User: The target is an HPr-rel-A system PqqD family protein from Thioalkalivibrio.

Target sequence: MSVSEESLALIPLPAAHVRAWGESVVVYDQRCGETHVLQPPLIDIFQALQEGPMTPATLFEYLEQRYDATEGDLVDAMQAGLSQLRQHDLIRVSPESRDA

Starting nanobody, numbered sequentially along the chain: EVQLVESGGGVVQPGGSLRLSCAASGFTISDDVMYWYRQAAGIERELIAYIKFPGVTYYVDSVKGRFTISRDNSENTMYLQMNSLRAEDTGLYYCARSDDLFGVSRRGTPPTLHWGQGTLVTVSS

Folding the sequences together gives this model.
């Protein structure tokens, strides 16, 4: 599991700090005072992870049900979305892959 | 506050070349789908090319081999290099942006298009 599988999880966020805004979701990060406006596919990644930690494979299946895209395009978009959420410090990846 | 500003249009002889620019602000150009459209007088705008994440391009047959779409992510600017220009290439050229982030479309949610003001290309002998 830990060698070849990653688990993705949201950081803890109070429900009051997450708001729908038209086709976007607005997230307030009280740790740094930043506000993030999430668009698809970031919204769907975020919403999937609100249900609990999951693997990238499980997340891909969630997105596949919501998007009209080739498998390759959707994988690329998912990885870009995850990268952006990590850059904003809104998700964690367990275990950390850089020590392996 | 998405803004798209086209430039580089002008008058050119048949067989000549022009390079159009589309400077973007309010979003990251490499993350979305970016388009070039053109409009001849009295005709609807027609798609001529697009570039989408992570670098996939498309051209309509009438411009394939003559036009090249590209982008400079550091300047957040898209380009259209137009070579071997013909009289039928005359028209108003628009860049446009689709908010399909990372080039994927959510089922049942039509994308929002943002348009520039256009730049005029005249191919005249």
């Amino acid at each position: 599991m830990s060698v070849s599988e990653e688990s993705l999880a949201l950081i803890p966020l109070p429900a009051a700090h997450v708001r729908a805004w038209g086709e976007s979701v607005v997230v307030y990060d009280q740790r740094c005072g930043e506000t993030h406006v999430l668009q698809p596919p970031l919204i769907d990644i975020f919403q999937a992870l609100q249900e609990g930690p999951m693997t990238p494979a499980t997340l891909f299946e969630y997105l596949e049900q919501r998007y009209d895209a080739t498998e390759g395009d959707l994988v690329d978009a998912m990885q870009a979305g995850l990268s952006q959420l990590r850059q904003h410090d809104l998700i964690r990846v367990s275990p950390e892959s850089r020590d392996a | 506050e998405v803004q798209l500003v086209e430039s580089g249009g002008g008058v050119v002889q048949p067989g000549g070349s022009l390079r159009l620019s589309c400077a973007a602000s309010g979003f990251t150009i490499s993350d979305d789908v970016m388009y070039w459209y053109r409009q001849a007088a009295g005709i609807e705008r027609e798609l001529i090319a697009y570039i989408k994440f992570p670098g996939v391009t498309y051209y309509v047959d009438s411009v394939k081999g003559r036009f090249t779409i590209s982008r400079d992510n550091s300047e957040n600017t898209m380009y259209l290099q137009m070579n071997s220009l013909r009289a039928e290439d005359t028209g108003l050229y628009y860049c446009a942006r689709s908010d399909d982030l990372f080039g994927v479309s959510r089922r049942g949610t039509p994308p929002t298009l943002h348009w520039g003001q256009g730049t005029l290309v005249t191919v005249s002998s």

Reply: All structures and binding effects here are predictions, with no experimental test behind them.

User: What does P54A/R106G/R107A do to the nanobody?

Reply: Binder P54 has no steady contact. R106 touches target P40 and Y67 and pairs with D44, while R107 grips the target's E64 to D68 stretch through backbone hydrogen bonds and a D68 salt bridge. The mutant comes out far behind the start in the prediction, with no reliable placement. Losing both arginines beside an acidic surface is a plausible cause.

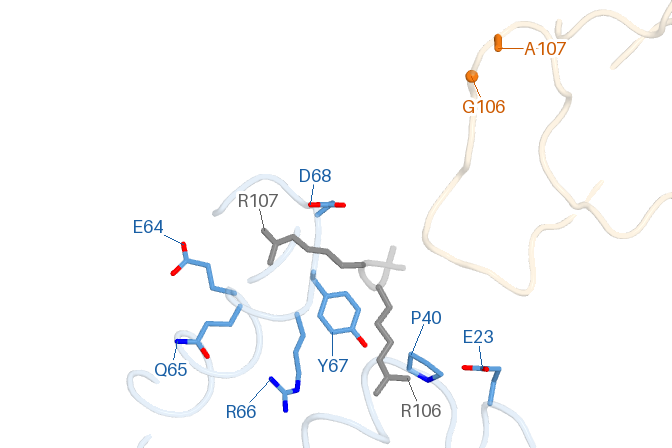
R106G and R107A are overlaid on the baseline pose near target P40, Y67 and D68, with old side chains gray, new ones orange and target residues blue. In every panel, a dashed line is a polar contact in that particular model; only those that persist from model to model count as bonds in the text.

User: What about D31Y/F102Y/R107V?

Reply: Binder D31 grazes target Q84, F102 nestles among target P41, L42, A77, A80, G81 and Q84, and R107 pairs with target D68. This one falls behind, and its modeled position is uncertain. A hydroxyl may suit F102's largely nonpolar site poorly, though the mutations cannot be separated.

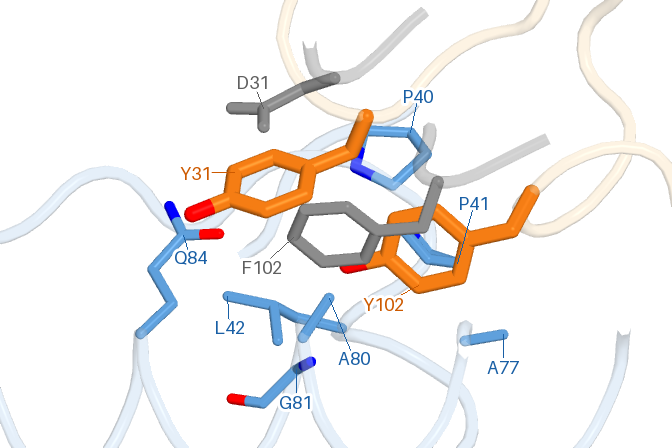
F102Y and D31Y are shown with target P41, A80 and Q84.

User: And P54N alone?

Reply: The proline makes no lasting target contact. The mutant comes out ahead in the prediction and becomes the baseline. N54 hydrogen-bonds to target D76, probably a benefit of supplying a donor that proline lacks, although binder F102 loses touch with target L42.

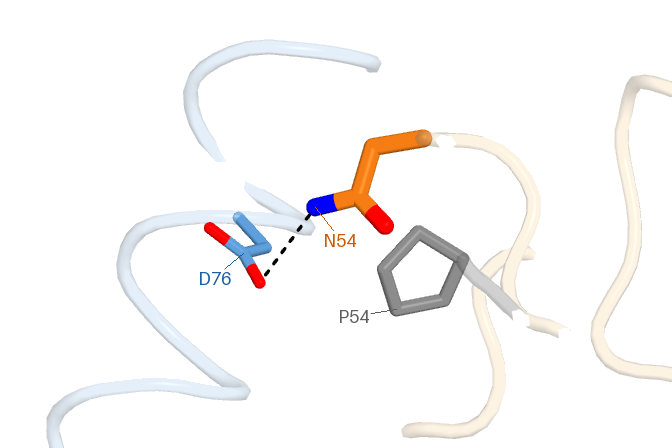
P54N is shown beside target D76.

User: How does S105L fare?

Reply: Binder S105 shares a backbone hydrogen bond with target D68. The prediction puts leucine behind the baseline. That bond survives, so the contacts do not explain the drop.

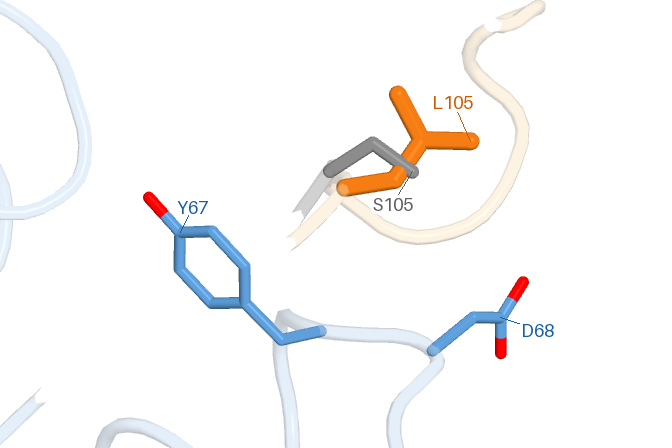
S105L appears with target Y67 and D68.

User: What happens with K52N?

Reply: In this baseline, K52 forms salt bridges with target D73 and D76. The mutant comes out ahead and is carried forward. N52 hydrogen-bonds to both aspartates, and binder Y50 gains packing and a hydrogen bond with target D73, while binder S105 loses its backbone bond. The shorter side chain may let Y50 approach.

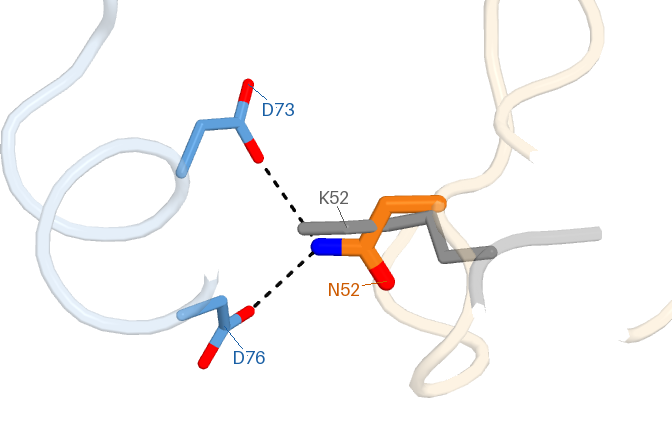
K52N is drawn with target D73 and D76.

User: And D32Y/V33W/N52K on top of that?

Reply: Binder D32 and V33 have no steady contacts, while N52 bonds to target D73 and D76. The combination moves ahead in the prediction and becomes the baseline. W33 lies against target D73, K52 forms a salt bridge with it, and Y32 brushes target Q39. Binder Y50 lets go of D73, but D31, F53 and V104 gain contacts with target Q84, A77 and A69, respectively. Tryptophan's broad ring may fill spare space, though no mutant isolates its contribution.

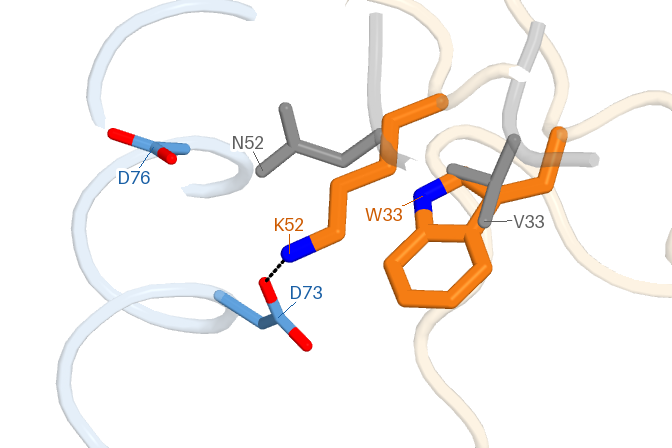
N52K and V33W are shown with target D73 and D76.

User: What does F53M/R106L/R107S do?

Reply: Binder F53 rests on target D76, A77 and A80, and the arginines pair with target D44 and D68. The mutant lands far behind, without a dependable pose. Neither leucine nor serine can form those salt bridges, and losing the aromatic ring may add to the cost.

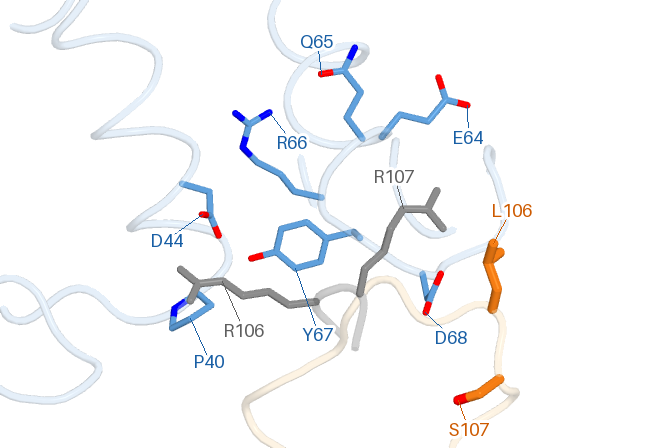
R106L and R107S are overlaid on the baseline pose near target D44, Y67 and D68.

User: How about L101F?

Reply: Binder L101 lies along target Q39, P40, P41 and L42. Phenylalanine comes out behind in the prediction. It keeps P41 and L42 but trades the other two for target Q84, which binder F102 stops touching. The larger ring seems to intrude on its neighbor's site.

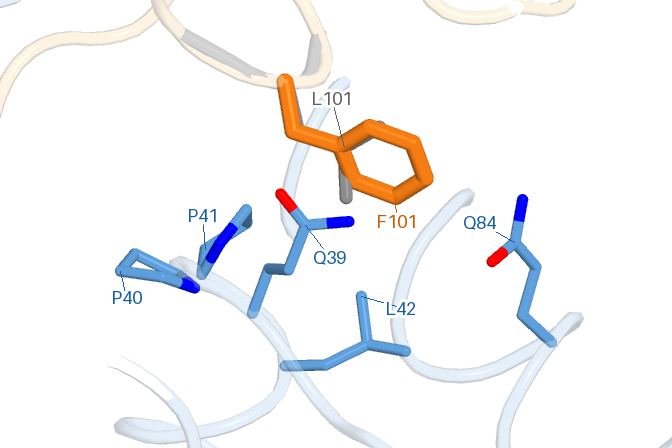
L101F appears with target Q39 to L42 and Q84.

User: And F53L/L101Y/R107D?

Reply: Binder F53 covers the target helix around A77, L101 covers target Q39 to L42, and R107 pairs with target D68. The prediction leaves this mutant far behind and cannot place it reliably. Aspartate may be repelled by D68 and tyrosine may crowd its site, but their shares are unknown.

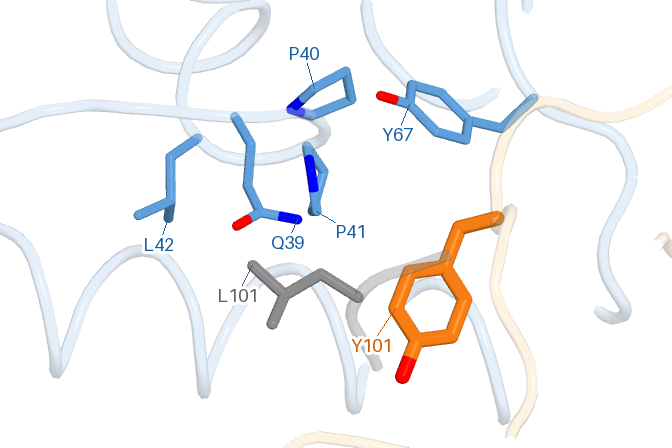
L101Y is overlaid on the baseline pose with target Q39 to L42 and Y67.

User: What about F53Y?

Reply: The original ring contacts target D76, A77 and A80. Tyrosine ends up behind the baseline. It adds a hydrogen bond to D76's backbone, and binder F102 regains target L42, but the ring leaves A77. The new bond apparently does not repay that lost nonpolar packing.

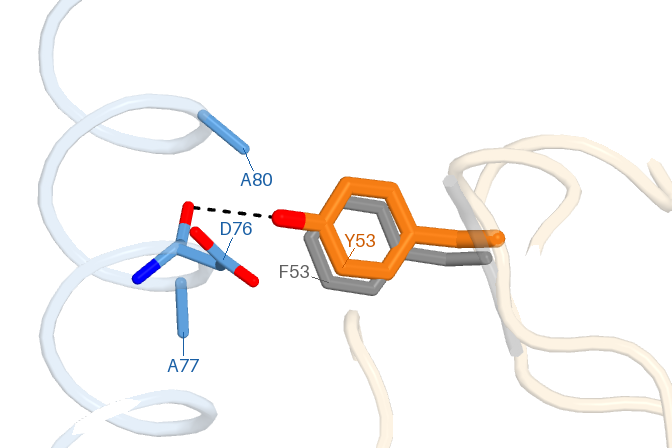
F53Y is shown with target D76, A77 and A80.

User: How does W33E/V104K/R107L compare?

Reply: Binder W33 leans on target D73, V104 sits among target P41, Y67, A69 and A77, and R107 holds the target's E64 to D68 stretch. The mutant comes out far behind, with no trustworthy pose. An acid facing D73 and a charge in valine's nonpolar site are both plausible liabilities.

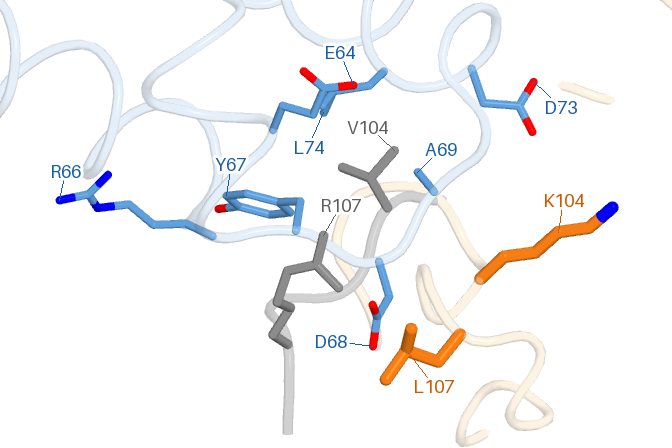
R107L and V104K are overlaid on the baseline pose near target Y67, D68, A69 and D73.

User: What does F102S do by itself?

Reply: Binder F102 fits against target P41, A77, A80, G81 and Q84. Serine drops far behind in the prediction, and the binding position becomes uncertain. The target's small alanines and glycine probably leave a hollow that a phenyl ring fills and a short polar side chain cannot.

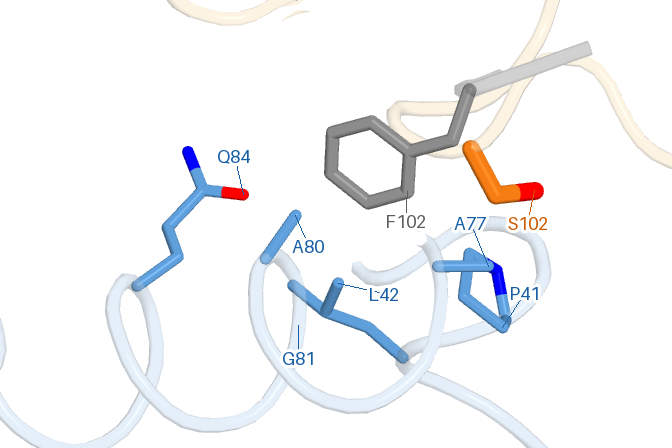
F102S is drawn with target P41, A77, A80, G81 and Q84.

User: And W33T/F102T/S105R?

Reply: Binder W33 touches target D73, F102 occupies that hollow, and S105 lies by the backbone of target D68. This mutant also comes out far behind, with no convincing placement. Given F102S, losing the phenyl ring could be enough, though the other mutations may contribute.

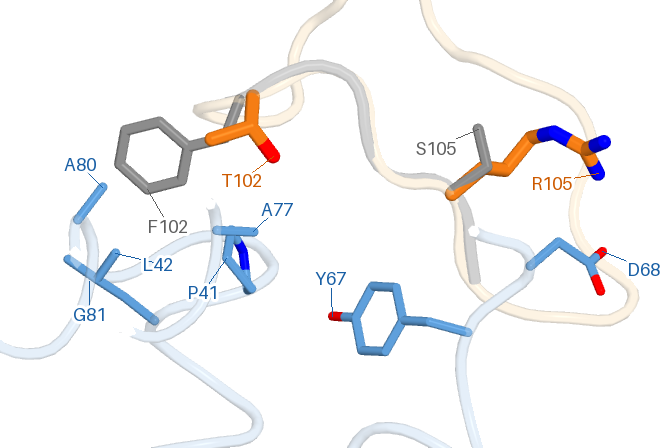
F102T and S105R appear with target P41, D68, A77 and A80.

User: What happens with R107Y?

Reply: Binder R107 hydrogen-bonds to the backbones of target E64, Q65 and R66, lies against Y67 and D68, and forms the D68 salt bridge. Tyrosine comes out about level in the prediction, so the baseline keeps arginine. Y107 retains the backbone bond to R66 and packs along target Q65 to D68, while binder F102 picks up target L42. Broad packing seems to offset the lost polar bonds, suggesting that charge is optional here.

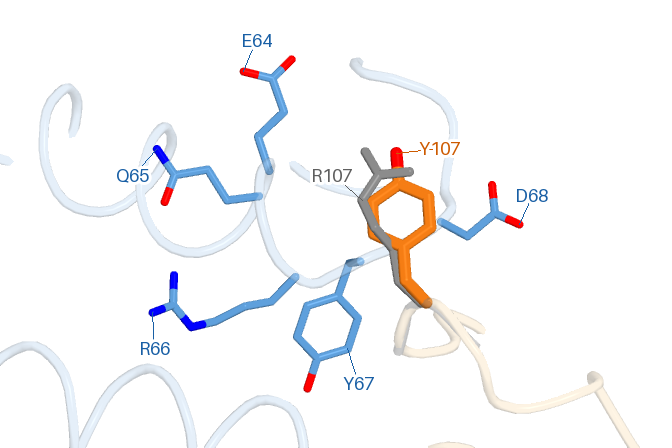
R107Y is shown along target E64 to D68.

User: How about L101V?

Reply: The leucine spans target Q39 to L42. The prediction places valine behind. It reaches only P41, although binder F102 and V104 gain target L42 and L74, respectively. Together with L101F, this suggests that leucine's length and shape match the site.

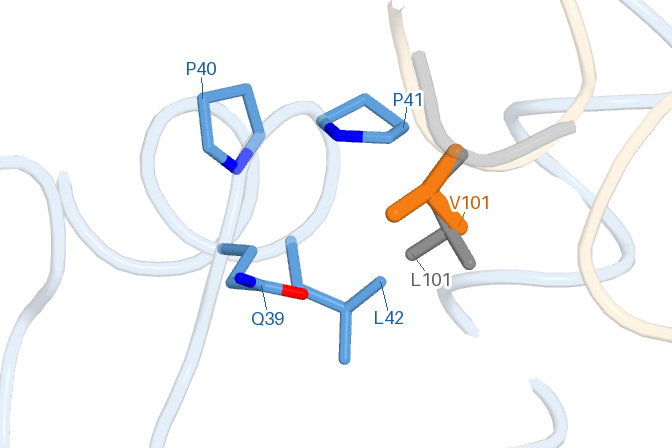
L101V is drawn with target Q39, P40, P41 and L42.

User: And Y32N/N54Y/R107L?

Reply: Binder Y32 skims target Q39, N54 hydrogen-bonds to target D76, and R107 grips target E64 to D68. The mutant comes out far behind. N32 has no steady contact, and Y54 rests on D76 without the hydrogen bond. L107 packs along target R66 to D68 and keeps the R66 backbone bond, but lacks arginine's other polar links. Losing polar contacts at two sites may explain the size of the drop.

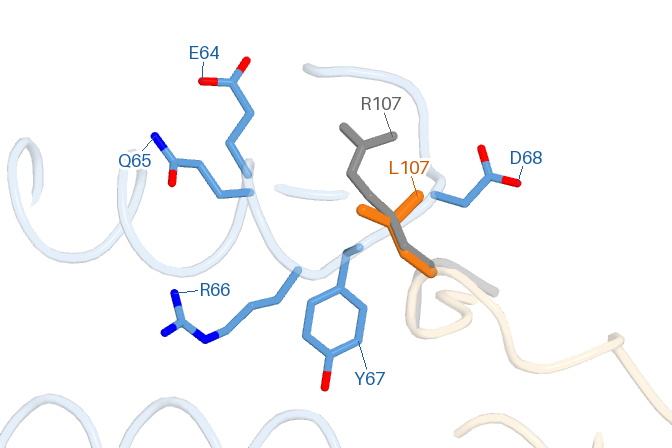
R107L appears with target E64 to D68.

User: Which design is best overall?

Reply: The baseline carrying D32Y/V33W/P54N, with K52 as in the start. It comes out far ahead of the starting nanobody in the prediction, and its interface is modeled with confidence.

Its sequence: EVQLVESGGGVVQPGGSLRLSCAASGFTISDYWMYWYRQAAGIERELIAYIKFNGVTYYVDSVKGRFTISRDNSENTMYLQMNSLRAEDTGLYYCARSDDLFGVSRRGTPPTLHWGQGTLVTVSS

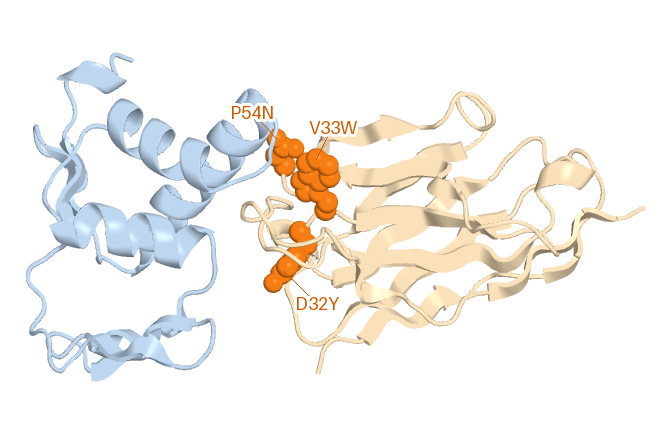
The whole complex is shown with the target pale blue, the binder pale orange and side chains that differ from the start as orange spheres.

User: What does this target want from a binder?

Reply: The predictions favor a closely fitted nonpolar core in the binder's CDR3 loop: leucine at 101 along target Q39 to L42, phenylalanine at 102 between target P41 and the helix around A80, and probably a small hydrophobic residue like V104. Binder F53 extends that packing over target A77.

Around this core, they favor partners for the target's acids: binder N54 for D76, W33 with K52 for D73, and R106 for D44. Asparagine also serves at 52, where it comes out ahead of lysine in the D32/V33 background. Binder position 107 suits arginine or tyrosine lying along the target backbone near R66. The case for W33, V104 and R106 is less direct, since they change only alongside other residues.

The predictions disfavor a small polar residue at binder position 102, valine or phenylalanine at 101, tyrosine at 53, leucine at 105, and combinations that strip several polar contacts from the acidic rim.